Researcher: The target is a 2-haloalkanoic acid dehalogenase from Paenibacillus. The site spans several helices, a short strand and neighboring loops, and the binder is a nanobody.

Target sequence: MLIDQAKEVVTVLRKKYKTGLITNGKTNIQYGKIDQIGMRNDFDIIIVSEEAGVKKPDPSIFEMACTALDVRSEECIYIGDHPMNDIEGAFRAGMETIWMQANQPWQDGLTAKPLHTIDQLSKLKELL

Starting binder: EVQLVESGGGLVQAGGSLRLSCVASGISLSKNMMAWYRQPPGNERDWVATIFANIINEADSVKGRFTVSRDNAKNTLYLQMNSLEPEDTATYYCWDNLSQIWGQGTLVTVSS

This is the structural model for those sequences.
């Protein structure tokens, strides 16, 4: 269900946007998960924190993705569920953000102001 | 067609040095996020080092001993390996993040 929704959303958005995936973790584990859901080829870039040598929320991992895609950070929208690692991290790197509410509550002291807050990935097809 | 070809592997005694090369065709390496990985016998492929523009990141196990570099004129990525240890024995692969392509690998064996 969620895997099907994510793949469908990325497929639609790829028609209009360059797409990337940034994930914290060990390289073999994270690529294994991506391969299990069949999305290895659905992104223009995949960055795993181990291979990058830096992890979210450090701005440099987001900047690496922008450089690899040959875009400026202000041209990017980052979608994620972790308020600090994803949203605050991407915001500090100069991206716009969309917060996907899941099990992570918003944390005090964060400065990011997401363009949207969503509870279903399918909403991205309407917003973007 | 994009291809990556590693070379420079071989048998070396502990404390020795080797330089691995990864020659690319079909792509320019100049600013790509490129990495070296290694697969020890019977184990999973482990990250070794990454070069991205002027940024270099290295696994803790190789810091101070391995150096990654690239030569844009030769479209070649290098891994200079010094102070080799038996634990460095592995097949070494280069990898281009943008194209998601691996080389065929070159075997490094470090004897004690």
């Amino acid at each position: 269900m969620l895997i099907d929704q994510a793949k469908e959303v990325v497929t639609v958005l790829r028609k209009k946007y360059k797409t990337g995936l940034i994930t914290n973790g060990k390289t073999n584990i994270q690529y294994g998960k991506i391969d299990q859901i069949g999305m290895r080829n659905d992104f223009d870039i995949i960055i795993v924190s181990e291979e990058a040598g830096v992890k979210k929320p450090d701005p440099s991992i987001f900047e690496m993705a922008c450089t690899a895609l040959d875009v400026r950070s202000e041209e990017c929208i980052y979608i994620g569920d972790h308020p600090m690692n994803d949203i605050e991290g991407a915001f500090r790197a100069g991206m716009e953000t969309i917060w996907m509410q899941a099990n992570q509550p918003w944390q005090d002291g964060l400065t990011a102001k997401p363009l949207h807050t969503i509870d279903q990935l399918s909403k991205l097809k309407e917003l973007l | 067609e994009v291809q990556l070809v590693e070379s420079g592997g071989g048998l070396v005694q502990a404390g020795g040095s080797l330089r691995l090369s990864c020659v690319a065709s079909g792509i320019s390496l100049s600013k790509n996020m490129m990495a070296w990985y290694r697969q020890p016998p019977g184990n999973e492929r482990d990250w070794v080092a990454t070069i991205f523009a002027n940024i270099i990141n290295e696994a803790d196990s190789v810091k101070g001993r391995f150096t990654v570099s690239r030569d844009n004129a030769k479209n070649t990525l290098y891994l200079q390996m010094n102070s080799l240890e038996p634990e460095d024995t592995a097949t070494y692969y280069c990898w281009d993040n943008l194209s998601q392509i691996w080389g065929q690998g070159t075997l490094v064996t470090v004897s004690s």

How do they meet?

Modeller: The structures, and whether a mutation strengthens, weakens or preserves binding, are computed rather than measured. Numbering runs sequentially along each chain, with no antibody scheme.

The binder's Tyr37, Thr50 and Asn97 hydrogen-bond to target Glu51, while its Met33, Trp47 and Trp95 pack around that residue. Binder Phe52, in CDR2, rests on a helical patch formed by target Met64, Thr67 and Ala68.

Researcher: In the first step, what does K31R/F52L/I55M/L98Q do to affinity for the target?

Modeller: It raises predicted affinity, and this variant becomes the current lead. In CDR2, Leu52 covers the same patch as the phenylalanine, and Met55 reaches target Met64 and Thr67, where isoleucine had no lasting contact. In CDR3, Leu98 only grazed target Asp44 and Ala68, whereas Gln98 lies against target Ile45. CDR1 position 31 has no stable contact either way, but binder Met33 gains target Ile47 and Met64. Fuller nonpolar packing plausibly helps, though no single mutation can take the credit.

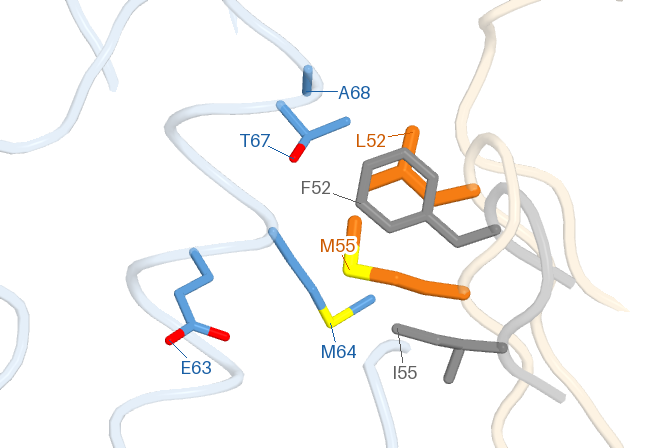
F52L and I55M beside target Met64, Thr67 and Ala68, with old side chains gray, new ones orange and target residues blue. Each close-up shows one of several predicted models, with close polar atoms joined by dashes; the description keeps to bonds found in a majority of the models.

Researcher: Is Q98D likely to make the binder stickier?

Modeller: No, it is predicted to be less sticky, so Gln98 stays. The glutamine packs against target Ile45, which the shorter aspartate hardly reaches. A charge may also be unwelcome beside that nonpolar side chain.

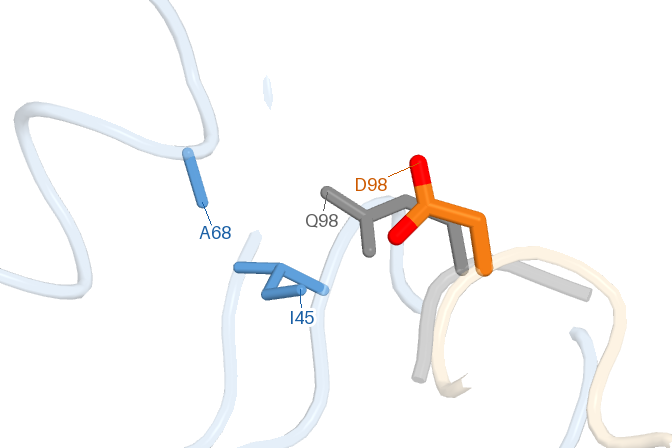
Q98D with target Ile45 and Ala68.

Researcher: Would one anticipate better or poorer binding from L52R than from the current lead?

Modeller: Far poorer binding is predicted. Binder Leu52 sits on target Met64, Thr67 and Ala68, but with arginine no reliable bound arrangement emerges. A long, charged side chain probably suits this largely nonpolar patch badly.

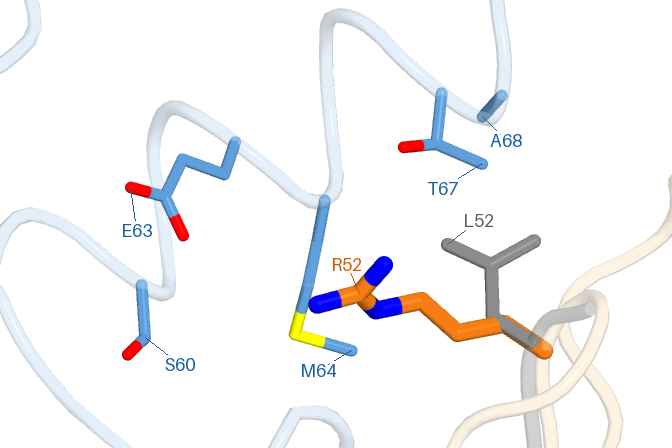
L52R laid onto the earlier design's pose, near target Glu63, Met64, Thr67 and Ala68.

Researcher: Would the E58Y variant be preferred for engaging the target?

Modeller: Yes, it is predicted to bind better and becomes the current lead. Neither glutamate nor tyrosine at this CDR2 position keeps contact with the target, so the contacts do not explain the gain.

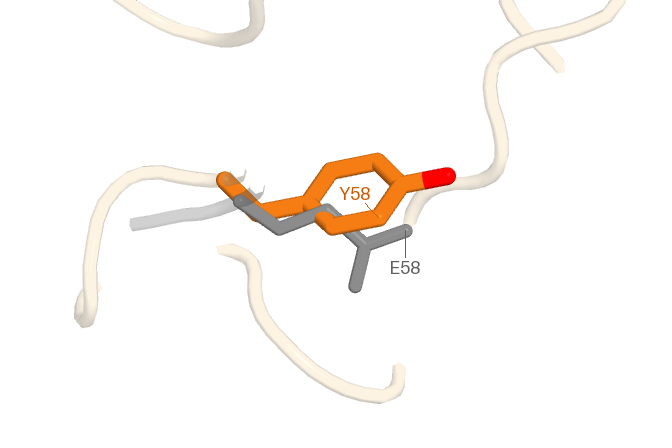
E58Y, with no target residue close enough to draw.

Researcher: Does A53K change how stable the association is?

Modeller: Yes, the modelled association becomes less stable, and Ala53 stays. This CDR2 alanine only brushes target Thr67, while lysine packs against it. The added contact may not repay the cost of confining a flexible, charged side chain.

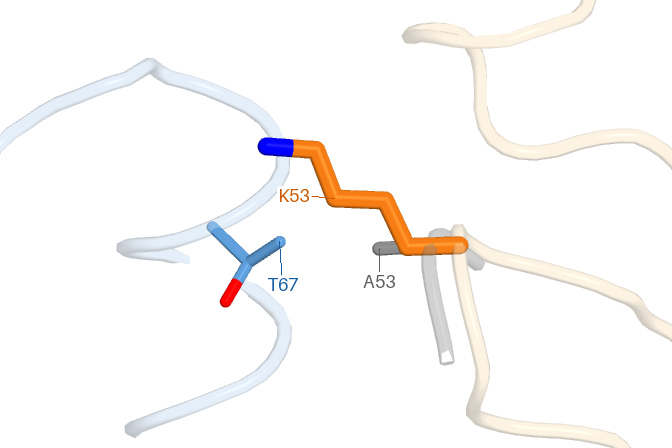
A53K with target Thr67.

Researcher: What does S28N do to affinity?

Modeller: It raises computed affinity and is carried forward alongside E58Y. Neither serine nor asparagine at this CDR1 position engages the target consistently, leaving the reason unclear.

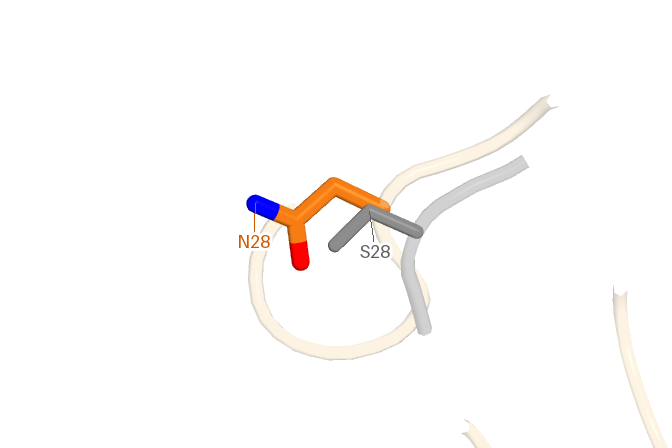
S28N, with no target residue near enough to show.

Researcher: On this updated lead, is A53K likely to make the binder stickier?

Modeller: No, it is again predicted to be less sticky. Lysine once more turns a glancing touch on target Thr67 into packing. Binder Asn97 gains a hydrogen bond to target Tyr31, but the binder's Tyr37 and Gln100 lose their packing on target Glu51 and Arg40, respectively. The larger residue may shift how the whole binder sits.

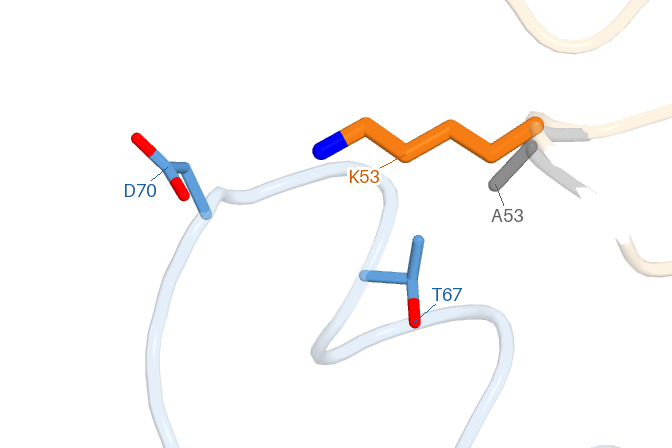
A53K with target Thr67 and Asp70.

Researcher: Would one anticipate the L29I variant to bind less well than the current lead?

Modeller: No, comparable binding is expected, and the lead keeps Leu29. Neither isomer has a persistent target contact from this CDR1 position. Elsewhere, binder Gln98 gains a hydrogen bond to the backbone of target Ala68, and binder Asn97 loses packing on target Ile45, changes that may offset each other.

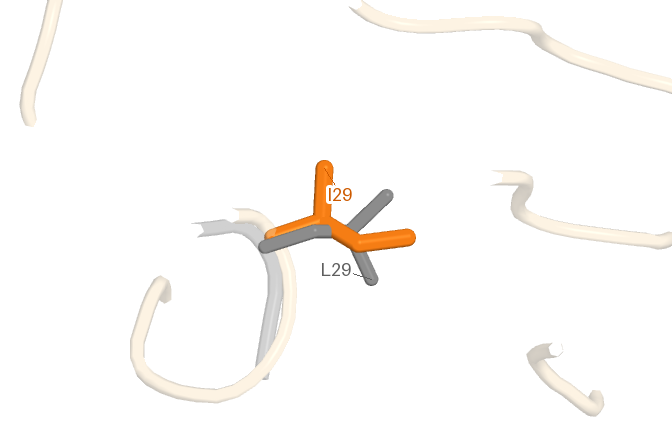
L29I, with no target residue within drawing range.

Researcher: Would Q100Y be preferred over the current lead?

Modeller: No, the lead is predicted to bind better. Its Gln100, in CDR3, both packs against and hydrogen-bonds to target Tyr31 and Arg40. Tyrosine keeps the packing but makes neither bond, suggesting that the placement of the amide matters. Binder Asn97 also trades packing on target Ile45 for a hydrogen bond to target Tyr31.

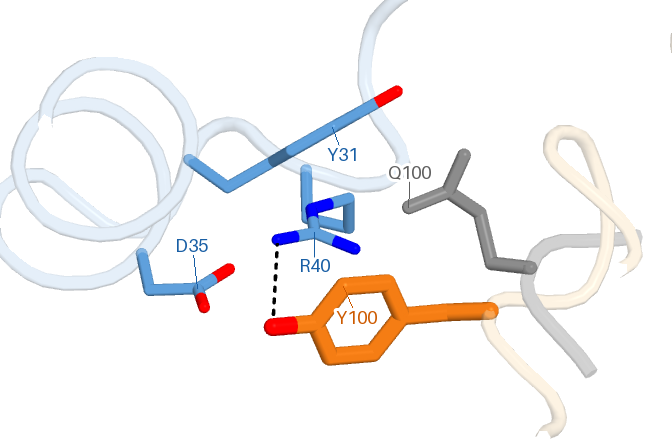
Q100Y with target Tyr31, Asp35 and Arg40.

Researcher: Does Q100E alter the stability of the association?

Modeller: Yes, the computed association is far less stable. Glutamate forms a salt bridge with target Arg40 and still packs there, but gives up glutamine's contacts with target Tyr31. Target Glu51 loses packing from binder Tyr37 and a hydrogen bond from binder Trp95, and binder Asn97 makes the same trade as in the previous step. An amide can donate hydrogen bonds as well as accept them, which may be worth more here than a complementary charge.

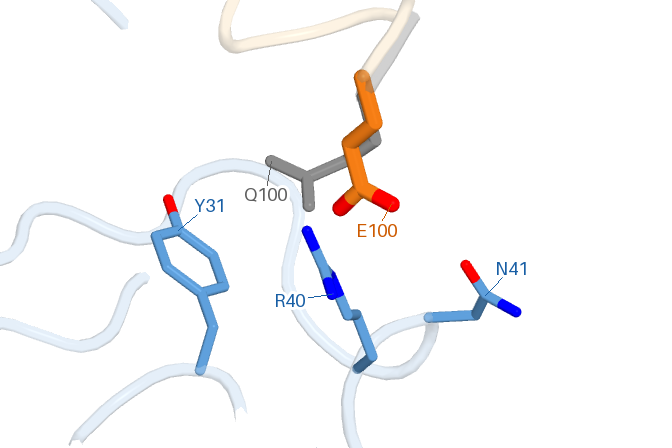
Q100E with target Tyr31, Arg40 and Asn41.

Researcher: What does N57I do to affinity?

Modeller: It lowers predicted affinity sharply. Asn57, in CDR2, hydrogen-bonds to the backbone of target Ala52 and lies against target Gly53. Isoleucine contacts target Met64 instead. Binder Trp95 gains packing on target Tyr31, but the binder's Tyr37 and Trp47 lose their hydrogen bonds to target Glu51. A branched, nonpolar residue here may displace those framework contacts.

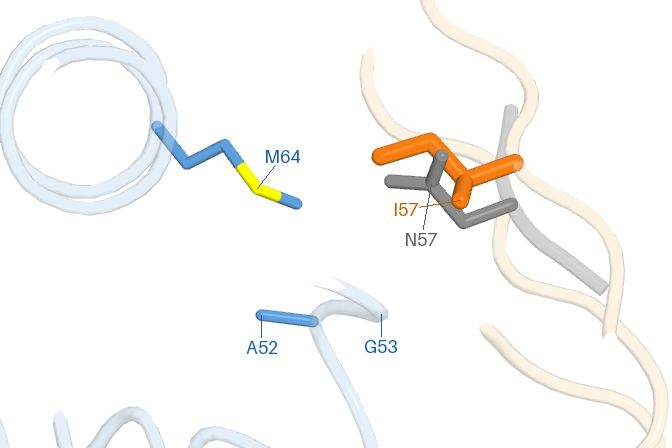
N57I with target Ala52, Gly53 and Met64.

Researcher: Is A35N/N57T/N97V/Q98H likely to make the binder stickier?

Modeller: No, it is predicted to be much less sticky, and no dependable pose is found. In the lead, binder Ala35 skims target Glu51, binder Asn57 bonds to the target backbone, and binder Gln98 rests on target Ile45. Binder Asn97 hydrogen-bonds to target Glu51 and the backbone of target Ile46, which a valine side chain cannot do. That is one possible cause, but the four effects cannot be separated.

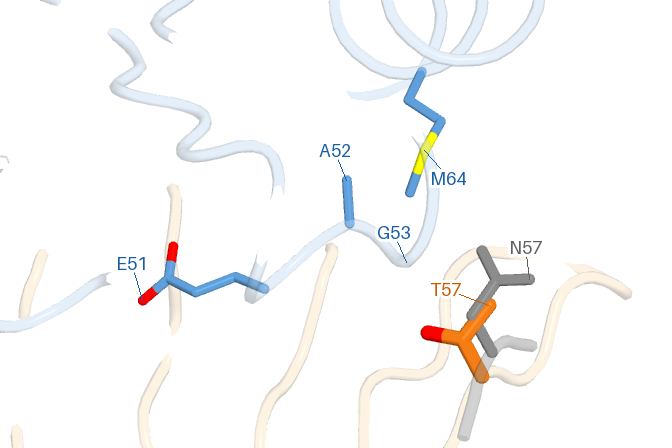
N57T with target Glu51, Ala52, Gly53 and Met64.

Researcher: How would one anticipate N32D/M33L/N54D/I56L to compare with the current lead?

Modeller: Much weaker binding is expected. Met33, in CDR1, touches target Ile47, Glu51, Ala52 and Met64, while leucine retains only Ile47. Binder positions 32, 54 and 56 have no regular target contact before or after. Despite some new contacts elsewhere, binder Tyr37 lets go of target Glu51, and binder Gln100 loses its bond to target Tyr31. Methionine's reach may matter, although the other mutations, including two added negative charges, could contribute.

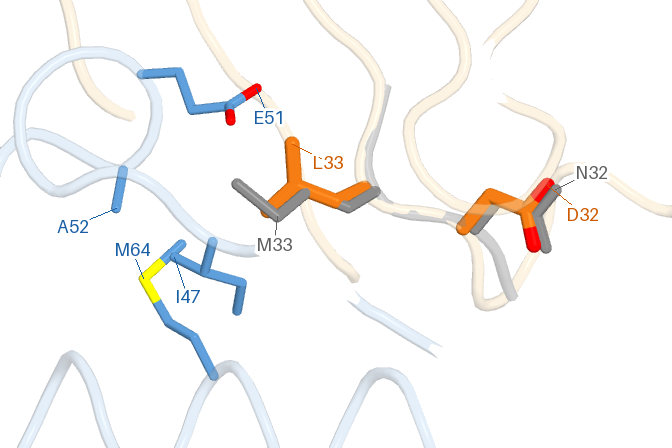
M33L and N32D with target Ile47, Glu51, Ala52 and Met64.

Researcher: Would R31Y/L52I/N57H/Q100P be preferred for engaging the target?

Modeller: No, the current lead is predicted to bind far better. Its Arg31 now forms a salt bridge with target Asp70, and tyrosine offers no steady contact in its place. Binder Ile52 keeps only Ala68 of the target's helical patch, and binder His57 leaves target Ala52 and Gly53 for Val54. Binder Pro100 retains packing on target Arg40 but neither hydrogen bond. Binder Tyr37 also loses target Glu51. Any of these losses could matter.

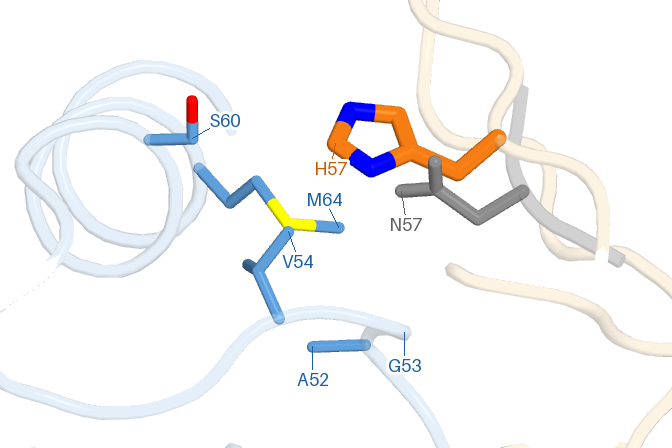
N57H with target Ala52, Gly53, Val54 and Met64.

Researcher: Does W95F make the association less stable?

Modeller: No, modelled stability is about the same, and the lead keeps Trp95. This CDR3 tryptophan hydrogen-bonds to target Glu51, whereas phenylalanine packs against it. Target Tyr31 also switches its hydrogen bond from binder Gln100 to binder Asn97. An aromatic ring without a donor seems sufficient here.

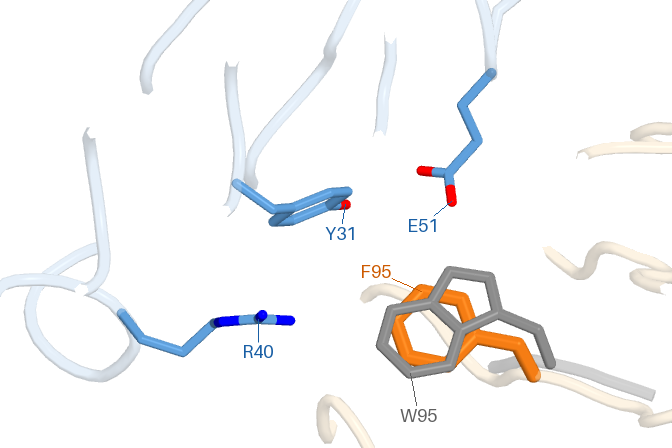
W95F with target Tyr31, Arg40 and Glu51.

Researcher: What does N57G do to affinity?

Modeller: Nothing meaningful; predicted affinity holds steady, and Asn57 stays. Glycine gives up the bond to the backbone of target Ala52 and the packing on target Gly53 at no evident cost. This suggests that isoleucine's penalty comes from its own shape or chemistry, more than from losing the asparagine's contacts.

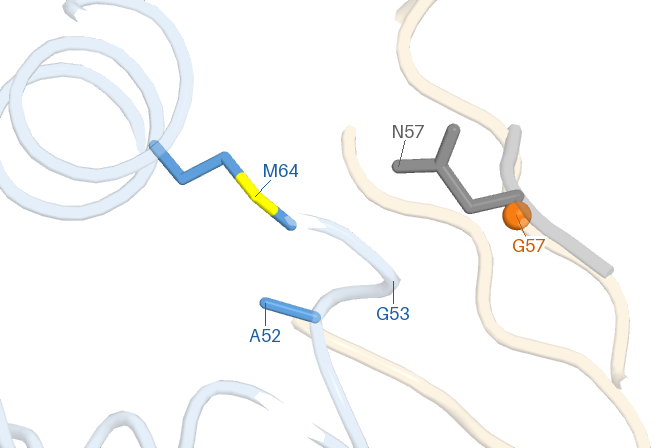
N57G with target Ala52, Gly53 and Met64.

Researcher: Is R31Y/T50S/L52H/Q100L likely to make the binder stickier?

Modeller: No, far weaker binding is predicted, and the variant cannot be placed on the target with confidence. It alters the binder residues that pair with target Asp70, bond to the backbone of target Glu51, cover the helical patch, and bond to target Tyr31 and Arg40. A polar histidine on the patch and a leucine in place of an amide are plausible liabilities, but neither is isolated.

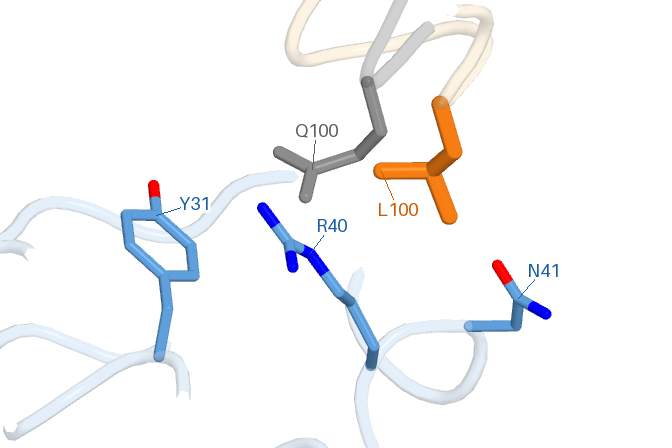
Q100L with target Tyr31, Arg40 and Asn41.

Researcher: Would one anticipate stronger or weaker binding from T50V?

Modeller: Weaker binding is predicted. Thr50, in CDR2, hydrogen-bonds to the backbone of target Glu51. Valine has nearly the same shape but no hydroxyl, and instead packs against target Glu51, Ala52 and Met64. Binder Tyr37 also moves its hydrogen bond from target Glu51 to target Thr27. The extra packing apparently cannot replace the polar contacts.

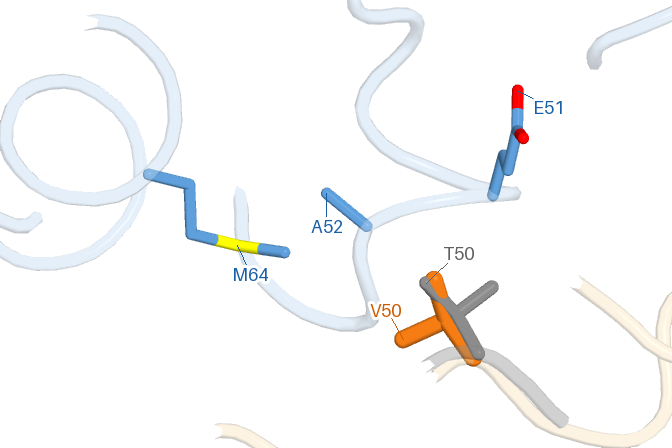
T50V with target Glu51, Ala52 and Met64.

Researcher: Would T50R be preferred over the current lead?

Modeller: No, the lead is predicted to bind far better. Threonine bonds to the backbone of target Glu51, while arginine yields no trustworthy pose. Although its charge complements a glutamate, it is probably too large for this space.

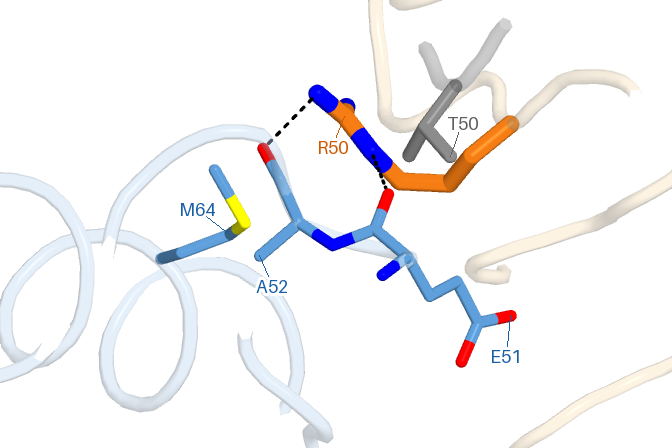
T50R with target Glu51, Ala52 and Met64.

Researcher: Which design comes out best overall?

Modeller: The one carrying S28N/K31R/F52L/I55M/E58Y/L98Q. It is predicted to bind far better than the start, with moderate confidence in its modelled interface.

Final binder: EVQLVESGGGLVQAGGSLRLSCVASGINLSRNMMAWYRQPPGNERDWVATILANMINYADSVKGRFTVSRDNAKNTLYLQMNSLEPEDTATYYCWDNQSQIWGQGTLVTVSS

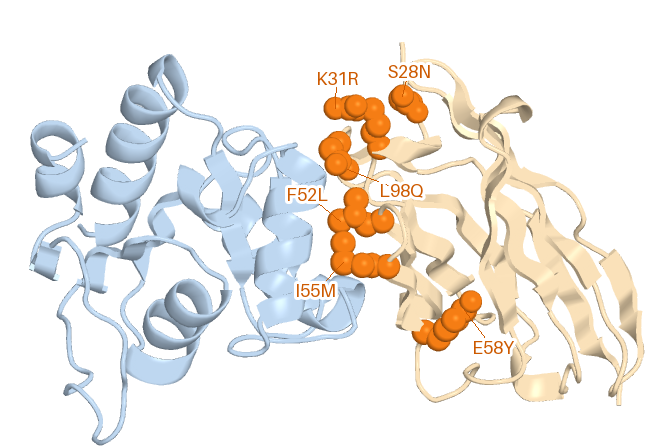
The whole final complex, with the target pale blue, the binder pale orange and side chains that differ from the start as orange spheres.

Researcher: What does this target want from a binder?

Modeller: The predictions favor a hydrogen-bond network around target Glu51, supplied by the binder's Tyr37, Trp47, Thr50, Trp95 and Asn97. Binder position 50 does best with a small, hydroxyl-bearing threonine, while position 95 also accepts phenylalanine. Loss of contact between binder Tyr37 and target Glu51 recurs among the poorer variants.

They also favor nonpolar cover for the target surface around Ile47, Met64, Thr67 and Ala68, here from the binder's Met33, Leu52 and Met55, though the methionines are never changed alone. In CDR3, glutamine is preferred at 98, against target Ile45, and at 100, where it bonds to target Tyr31 and Arg40. The binder's Asn28 and Tyr58 help for reasons the contacts do not reveal.

On the binder, the predictions disfavor arginine at 50 or 52, valine at 50, lysine at 53, aspartate at 98, and glutamate or tyrosine at 100. Position 57 accepts asparagine or glycine but fares badly with isoleucine. An added contact, even a salt bridge, tends not to pay when it disturbs the network around target Glu51.